# Side-chain swaps in a minibinder against a cupin domain-containing protein

The starting design is a 66-residue minibinder that meets its target, a cupin domain-containing protein from an Armatimonadota bacterium, with one strand and one helix. All structures and outcomes described here are predictions from a structural model, and none has been verified by measurement.

Target sequence: MTKEYFMSEIHNLYEQIEFPKQGILSKTIHESPSGEVNLFMLPKGEKISGHTSSRDAAVFILRGEADFMLGENWHRVKPGDWFFMEAGLVHALNAVDDLVFMLTLFGS

Starting binder sequence: MSKYFQQAFPNDDGTATLVYTMEKNGIKVELEFKVDEADVGTLLMERAEELAELAEEELEELEANQ

The predicted pose of the binder on its target:
């Protein structure tokens, strides 16, 4: 089956922010053979346990603070922070307050 | 707005409920899974290609029945 690819569009990510009452919400902003972009919304106190990705990734923090584990070290991140995660790097996070970040996955 | 989104809700027993949602042309498909909480990060980060294909097939069937 032919996969449907996203068209060239301008997205205002701030306008896409919405928080679930509980749990985690992830919205796909863009997907193509070269990668994908997802927007994550975690209410204060939500967390994602340690995991890896098969693809390189970049994270940009749009709103809120979080504790982010990269490898074996925890870092406090804030709006405007950007970081890269190589494929296979274990990472985890805890939302310190209502958290929004953009995740870019490179490749397919 | 978004064609694809995912939610994850923790359960009391070390698992989480993952809901994968696809919406196209006003038709909405939701697939629900109980997953190990330890797998939530990977599943949210890397959309399972198989789940996306299942949702697309279901959406196409629903569109054909309009």
């Amino acid at each position: 089956m032919t996969k449907e690819y996203f068209m060239s569009e301008i997205h205002n990510l701030y306008e896409q922010i919405e928080f679930p009452k509980q749990g985690i919400l992830s919205k796909t902003i863009h997907e193509s053979p070269s990668g994908e972009v997802n927007l994550f919304m975690l209410p204060k106190g939500e967390k994602i346990s340690g995991h890896t990705s098969s693809r390189d990734a970049a994270v940009f923090i749009l709103r809120g603070e979080a504790d982010f584990m990269l490898g074996e070290n925890w870092h406090r991140v804030k709006p405007g922070d950007w970081f890269f995660m190589e494929a296979g790097l274990v990472h985890a996070l805890n939302a310190v307050d209502d958290l929004v970040f953009m995740l870019t996955l490179f490749g397919s | 707005m978004s064609k694809y989104f995912q939610q994850a809700f923790p359960n009391d027993d070390g698992t989480a409920t993952l809901v994968y949602t696809m919406e196209k042309n006003g038709i909405k498909v939701e697939l629900e899974f109980k997953v190990d909480e330890a797998d939530v990060g990977t599943l949210l980060m890397e959309r399972a290609e198989e789940l996306a294909e299942l949702a697309e097939e279901e959406l196409e069937e629903l569109e054909a029945n309009q």

The binder's first strand pairs with a target strand through backbone hydrogen bonds, which join binder Tyr4, Gln6 and Ala8 to target Thr28, Ser26 and Ile24, respectively. On the binder's helix, Leu44 rests against target Ile24 and Phe40, while Met45 reaches target Ser53, His91, Leu103 and Leu105. Binder Glu37, Thr42 and Glu46 hydrogen-bond to the target loop spanning Ser49 to Ser54.

Every swap is made in the binder. Each variant is built on, and compared with, the running best, which is initially the starting design.

## 1. Phe5Glu

Predicted binding after Phe5Glu is on par with that of the running best. Glutamate lies against target Leu25 and Lys27 as the phenylalanine does, although it brings its charge close to target Glu18. These contacts appear not to require an aromatic ring. The swap is not kept.

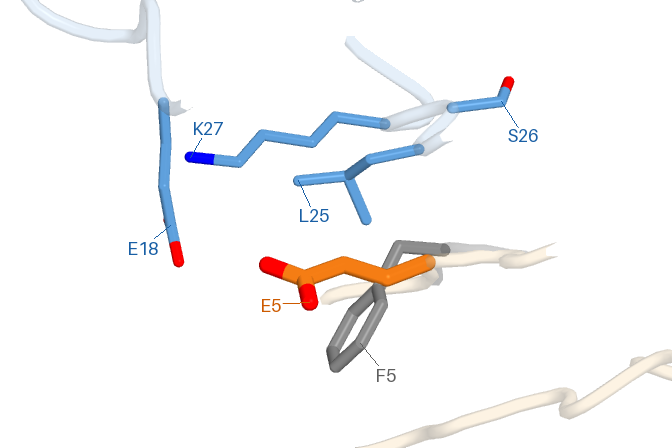
Phe5Glu is shown with the old side chain in gray, the new one in orange, and target Glu18, Leu25, Ser26 and Lys27 in blue. Dashes in these pictures mark polar contacts in a single prediction; the text goes by what most predictions agree on, which may be fewer bonds.

## 2. Gln6Val, Glu37Gln and Glu46Asn

When Gln6Val, Glu37Gln and Glu46Asn are introduced, modelled binding is weakened. In the running best, binder Gln6 pairs with the target Ser26 backbone, Glu37 hydrogen-bonds to target Ser49, and Glu46 to target Ser53 and Ser54. The variant cannot be placed reliably on the target, so its contacts are unknown. A shorter, neutral side chain at position 46 might hold the loop less well, but the swaps cannot be judged separately. All are discarded.

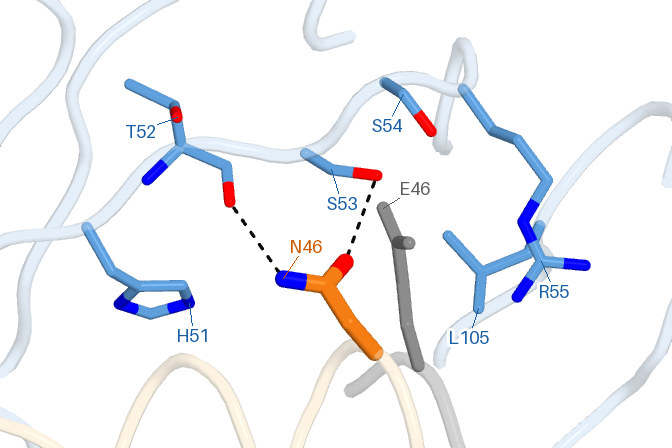
Glu46Asn is shown beside target Thr52, Ser53, Ser54 and Arg55.

## 3. Phe5Ala, Leu44Tyr and Arg47Lys

The Phe5Ala, Leu44Tyr and Arg47Lys variant shows reduced predicted binding. No dependable bound structure emerges. Alanine removes most of the side chain that meets target Leu25 and Lys27, and tyrosine may be too bulky or polar for the leucine's place against target Ile24 and Phe40. Binder Arg47 has no persistent target contact to lose. The running best stands.

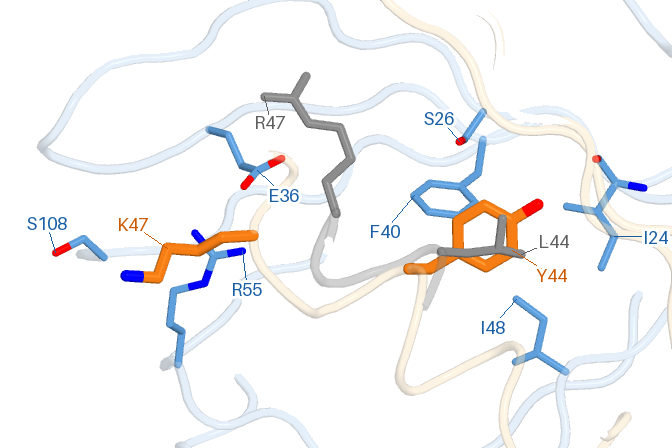
Leu44Tyr and Arg47Lys are shown with target residues including Ile24, Glu36, Phe40 and Ile48.

## 4. Met1Phe, Tyr4Asp and Glu37Phe

Together, Met1Phe, Tyr4Asp and Glu37Phe are predicted to disfavor complex formation. Binder Asp4 keeps the backbone pairing with target Thr28, but loses the tyrosine's packing there and sits near the like charge of target Glu31. Binder Phe37 exchanges the hydrogen bond to target Ser49 for contact with target Lys47, and position 1 remains unengaged. Charge repulsion at position 4 is a plausible contributor, though it is not isolated here. The swaps are dropped.

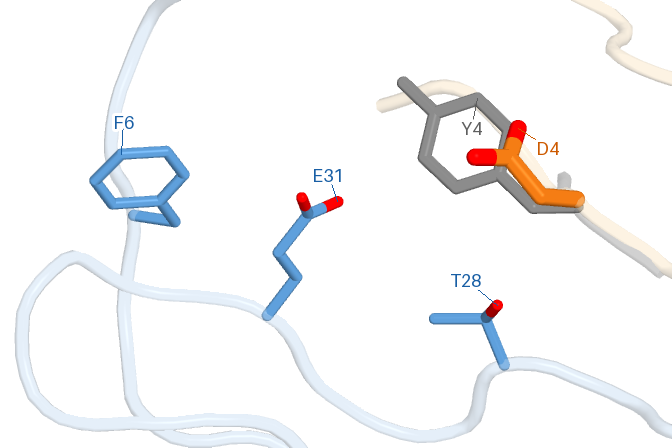
Tyr4Asp is shown with target Phe6, Thr28 and Glu31.

## 5. Glu56Asn

Computed binding after Glu56Asn is about equal to that of the running best. Neither side chain at this helix position makes lasting contact with the target, which is consistent with the neutral result. The binder retains Glu56.

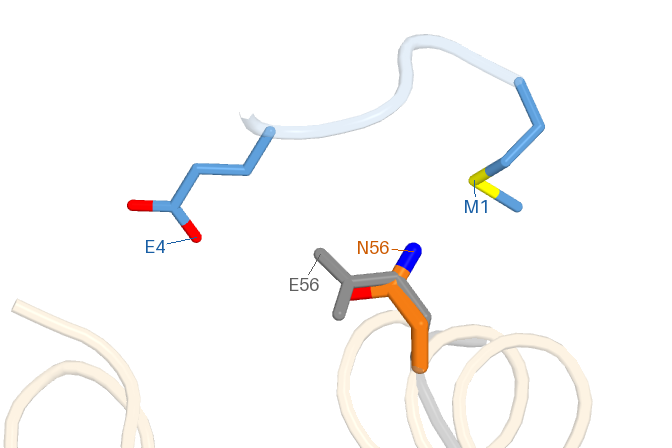
Glu56Asn is shown with target Met1 and Glu4.

## 6. Tyr4Met, Phe5Tyr, Thr42Lys and Leu44Gly

Introducing Tyr4Met, Phe5Tyr, Thr42Lys and Leu44Gly weakens predicted binding. All the original residues touch the target, and the variant's placement is too uncertain to show what replaces those contacts. Glycine removes the side chain that covers target Ile24 and Phe40, and it also tends to destabilize helices, making it a reasonable suspect. None of the swaps is carried forward.

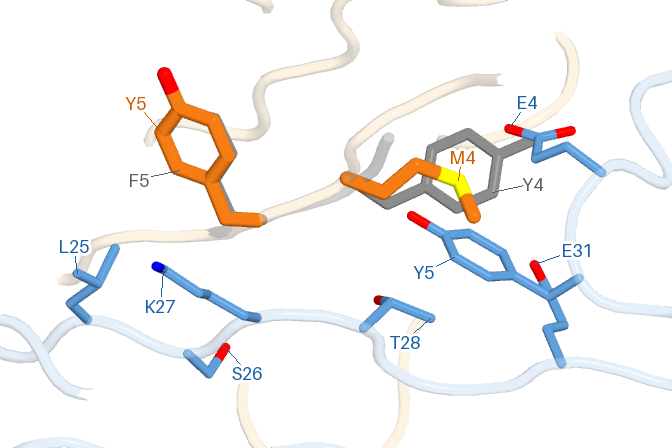
Tyr4Met and Phe5Tyr are shown with target residues including Leu25, Lys27, Thr28 and Glu31.

## 7. Phe5Trp, Phe9Val, Glu37Ser and Glu46Ile

The Phe5Trp, Phe9Val, Glu37Ser and Glu46Ile variant is expected to bind less well. It adopts no well-defined position on the target. An isoleucine side chain cannot supply the hydrogen bonds that binder Glu46 makes to target Ser53 and Ser54. The other swaps alter residues touching target Gln22, Leu25, Lys27 and Ser49, however, so the cause remains open. The variant is set aside.

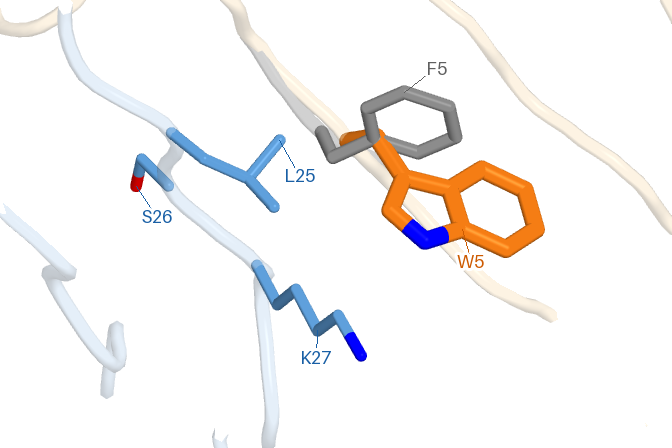
Phe5Trp is shown with target Leu25, Ser26 and Lys27.

## 8. Glu49Lys

Glu49Lys is predicted to leave complex formation essentially unaffected. The glutamate has no stable partner on the target, and the lysine only grazes target Glu31, Glu36 and Ser108. Nearby, binder Glu46 gains a salt bridge to target Arg55 and loses its packing against target Ser54. Merely bringing a positive charge near acidic residues seems insufficient, and the swap is not adopted.

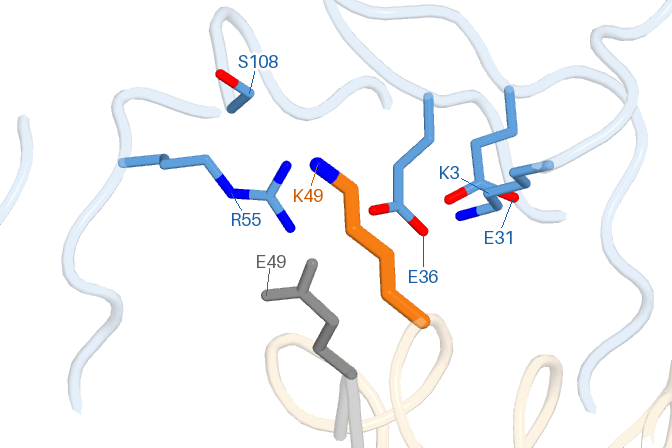
Glu49Lys is shown with target Lys3, Glu31, Glu36, Arg55 and Ser108.

## 9. Glu37Thr, Gly41Ala, Thr42Gln and Met45Glu

Modelled binding after Glu37Thr, Gly41Ala, Thr42Gln and Met45Glu is worse than that of the running best. With no trustworthy structure for the variant, only the old contacts offer a clue. Binder Met45 occupies a partly hydrophobic site that includes target Leu103 and Leu105, where burying a carboxylate would probably be costly. The other swaps, which face the target loop, may also matter. The set is discarded.

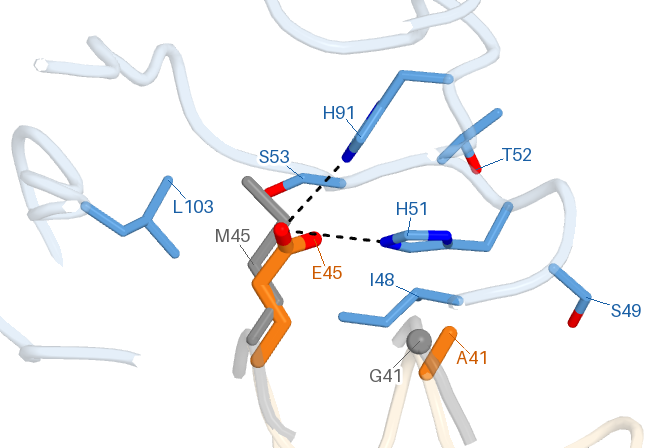
Met45Glu and Gly41Ala are shown with target residues including Ile48, His51, His91 and Leu103.

## 10. Ser2Ala

When Ser2Ala is introduced, predicted binding is left essentially unchanged. The serine's hydrogen bond to the target Thr28 backbone disappears, and alanine just brushes target Glu4. Binder Tyr4 and Met45 also lose some packing. The hydrogen bond therefore appears dispensable, but the swap offers no gain and Ser2 stays.

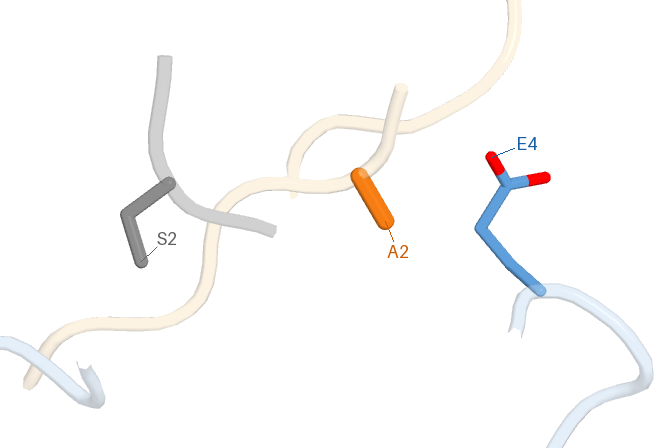
Ser2Ala is shown near target Glu4, with the old binder superimposed on the new pose.

## 11. Tyr4Phe, Glu37Leu, Gly41Arg and Arg47Leu

The Tyr4Phe, Glu37Leu, Gly41Arg and Arg47Leu variant shows reduced computed binding. How it would sit on the target is unresolved. Binder Gly41 lies close to target Ile48 and His51, where arginine may not fit, and leucine at position 37 has no polar group to offer target Ser49. Either could contribute, and the running best is unchanged.

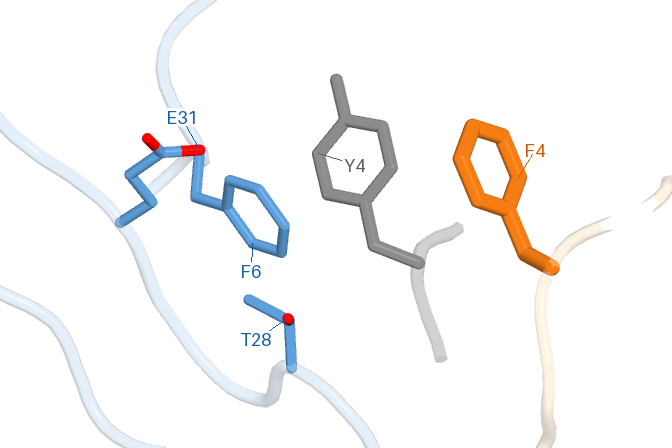
Tyr4Phe is shown with target Phe6, Thr28 and Glu31, with the variant superimposed on the earlier design's pose.

## 12. Tyr4Arg

Tyr4Arg is predicted to favor complex formation. Arginine preserves both the backbone pairing and the packing with target Thr28. It adds salt bridges to target Glu4 and Glu31, a hydrogen bond to the target Glu4 backbone, and contact with target Phe6. On the helix, binder Met45 trades target Ser53 and Leu105 for Phe40, and binder Glu46 gains a backbone hydrogen bond with target Arg55.

The same helix changes occur in variant 4, which fares worse, so the gain probably arises at position 4 itself. A long, positive side chain can lie along the target surface and still reach its acidic groups. This variant becomes the running best.

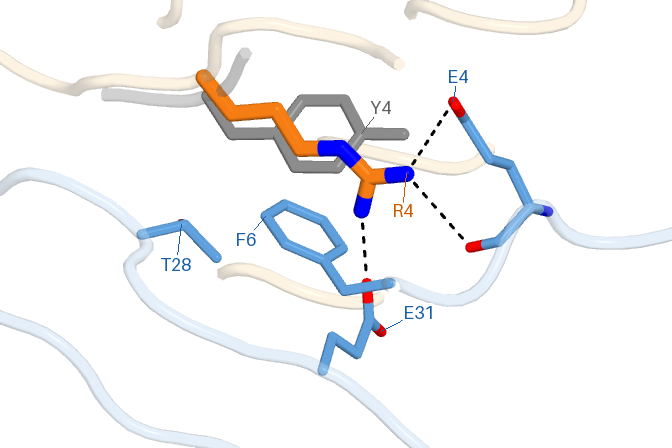
Tyr4Arg is shown with target Glu4, Phe6, Thr28 and Glu31.

## 13. Met1Ile, Arg4Leu, Ala38Pro and Leu44Met

Predicted binding after Met1Ile, Arg4Leu, Ala38Pro and Leu44Met is far worse than that of the running best. Of the arginine's contacts, binder Leu4 retains only the backbone pairing with target Thr28. Binder position 1 loses touch with target Glu4, and Met44 meets target Ile24 and Ser26 in place of Ile24 and Phe40.

The whole binder shifts, separating its Met45 from target Leu103 and breaking hydrogen bonds from its Glu46 to target Ser53 and the Ser54 backbone. New contacts, including a salt bridge from binder Lys3 to target Glu36, apparently do not compensate. Proline may also distort the helix, but no single swap can be blamed. All are rejected.

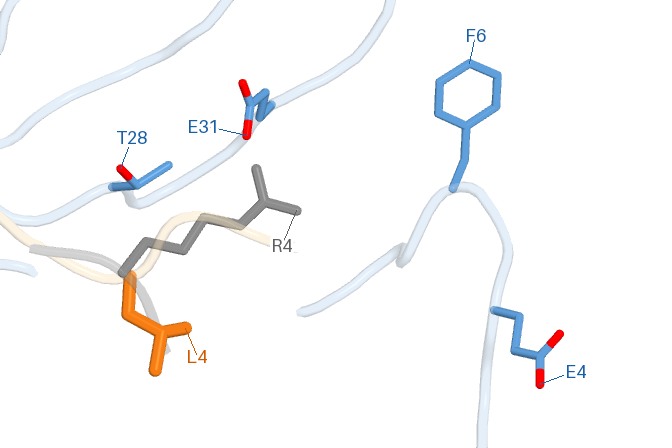
Arg4Leu is shown with target Glu4, Phe6, Thr28 and Glu31.

## 14. Arg4Glu, Phe5Ile, Gln7Arg and Glu53Thr

When Arg4Glu, Phe5Ile, Gln7Arg and Glu53Thr enter the running best, modelled binding is weakened. The new glutamate still engages target Thr28, but the salt bridges to target Glu4 and Glu31 are gone, as is the one between binder Glu53 and target Lys3. Binder Ile5 and Arg7 reproduce the packing of the residues they replace. Lost charge pairing is thus the likeliest explanation, and the swaps are not kept.

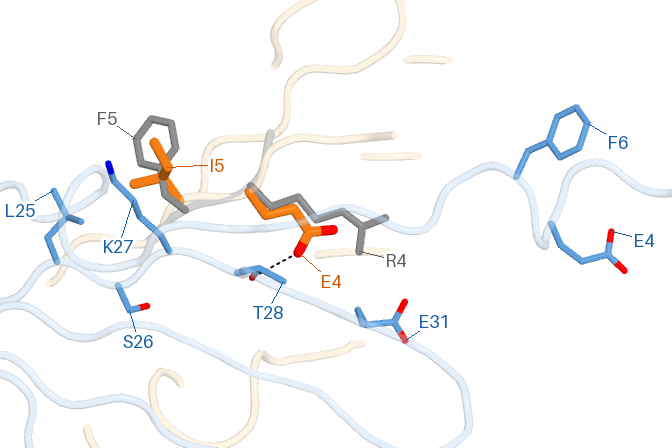
Arg4Glu and Phe5Ile are shown with target residues including Glu4, Leu25, Lys27, Thr28 and Glu31.

## 15. Gln6Leu, Val40Tyr, Gly41Ala and Thr42Gln

The Gln6Leu, Val40Tyr, Gly41Ala and Thr42Gln variant shows improved predicted binding. Binder Leu6 maintains the backbone pairing with target Ser26, and Tyr40 hydrogen-bonds to the target Lys47 backbone, where valine makes no lasting contact. Binder positions 41 and 42, which only skim the target in the running best, now both press against target His51. Binder Gln42 also hydrogen-bonds to the target Thr52 backbone, and binder Leu44 gains contact with target Ile48.

A closer fit between helix and loop may explain the gain, though the credit belongs to the set. Gly41Ala and Thr42Gln also appear in variant 9, which suggests that Met45Glu or Glu37Thr is the liability there. All four swaps join the running best.

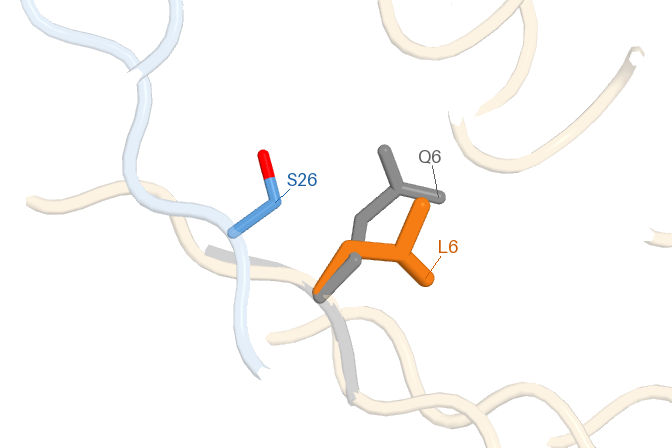
Gln6Leu is shown with target Ser26.

## 16. Gln7Tyr, Val35Ile and Leu43Val

In combination, Gln7Tyr, Val35Ile and Leu43Val are expected to favor complex formation. Whereas binder Gln7 leans on target Leu25, Tyr7 lies against target Pro20 and Gly23 and hydrogen-bonds to the target Gln22 backbone. Binder Phe9 loses its contact with target Gln22, and binder Tyr40 its bond to target Lys47.

Aromatic rings often sit well on proline and glycine, so the tyrosine is a plausible source of the gain. Positions 35 and 43 do not engage the target before or after, but could act through the binder's fold. All three swaps are carried forward.

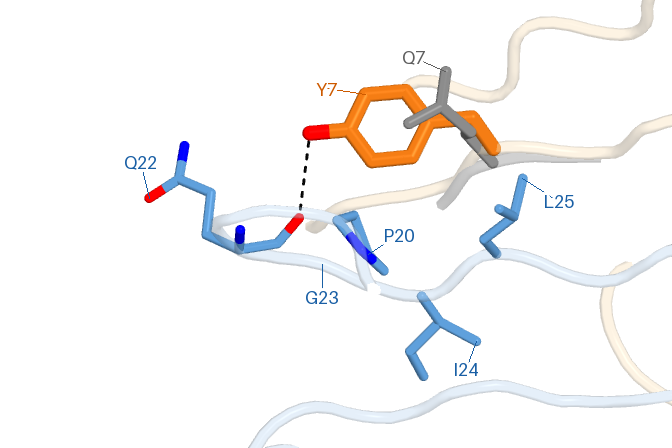
Gln7Tyr is shown with target Pro20, Gln22, Gly23, Ile24 and Leu25.

## 17. Val19Ile, Arg47Asn and Ala52Lys

Computed binding after Val19Ile, Arg47Asn and Ala52Lys is worse than that of the running best. None of the original residues holds the target, nor do Ile19 and Asn47. Binder Lys52 forms new salt bridges to target Glu31 and Glu36, while binder Glu49 loses contact with target Glu31. These contacts do not explain the decline. The swaps are discarded.

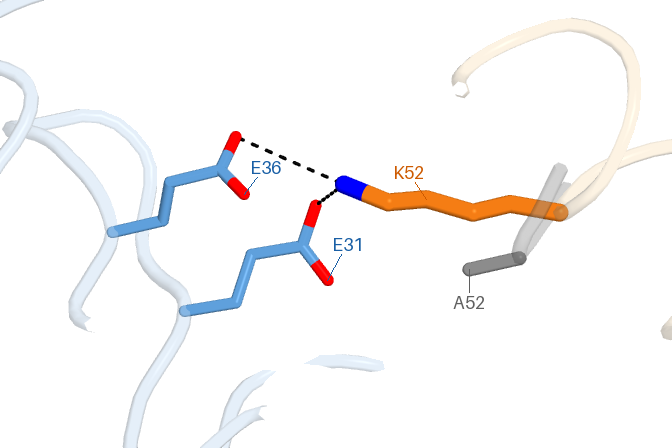
Ala52Lys is shown with target Glu31 and Glu36.

## The final design and what the target favors

The overall best is variant 16, which is predicted to bind far better than the starting design. It carries Tyr4Arg, Gln6Leu, Gln7Tyr, Val35Ile, Val40Tyr, Gly41Ala, Thr42Gln and Leu43Val, and its interface is modelled with confidence.

Final binder sequence: MSKRFLYAFPNDDGTATLVYTMEKNGIKVELEFKIDEADYAQVLMERAEELAELAEEELEELEANQ

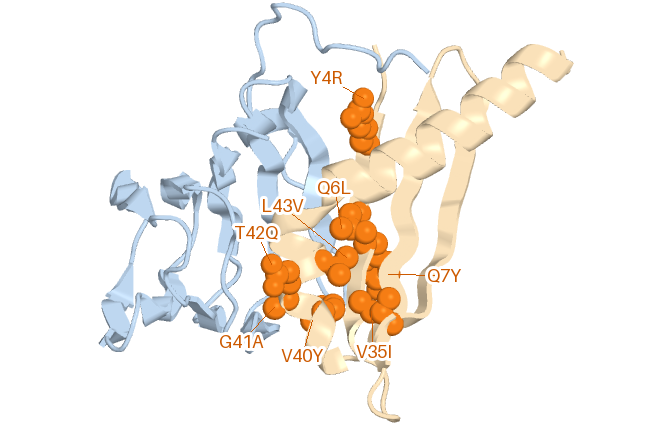
The whole final complex is shown with the target in pale blue, the binder in pale orange, and side chains that differ from the start as orange spheres.

The predictions favor a binder strand whose positions 4, 6 and 8 pair with the backbone of target Thr28, Ser26 and Ile24. The clearest side-chain preference, and the only gain traced to a single swap, is arginine at position 4, which in the final design lies against target Phe6 and Thr28 and pairs with target Glu31. Tyrosine at position 7, covering target Pro20 and Gly23, is supported as part of a group. Positions 2, 5, 49 and 56 each tolerate the one swap tested there alone.

On the helix, the favored design has a hydrophobic center: Leu44 and Met45 together cover target Ile24, Phe40, Ile48, Phe101 and Leu103. Beside them, a small Ala41 fits against target His51, and polar Gln42 and Glu46 hydrogen-bond to the target loop from Thr52 to Arg55. Farther along, binder Glu53 pairs with target Lys3.

The evidence on what to avoid comes from combined swaps and is less certain. The predictions argue against an acidic or purely nonpolar residue at position 4, a bulky one at 41, replacing Leu44, a negative charge at 45, and giving up Glu46. They also show that added salt bridges, such as those from position 52, do not guarantee better predicted binding.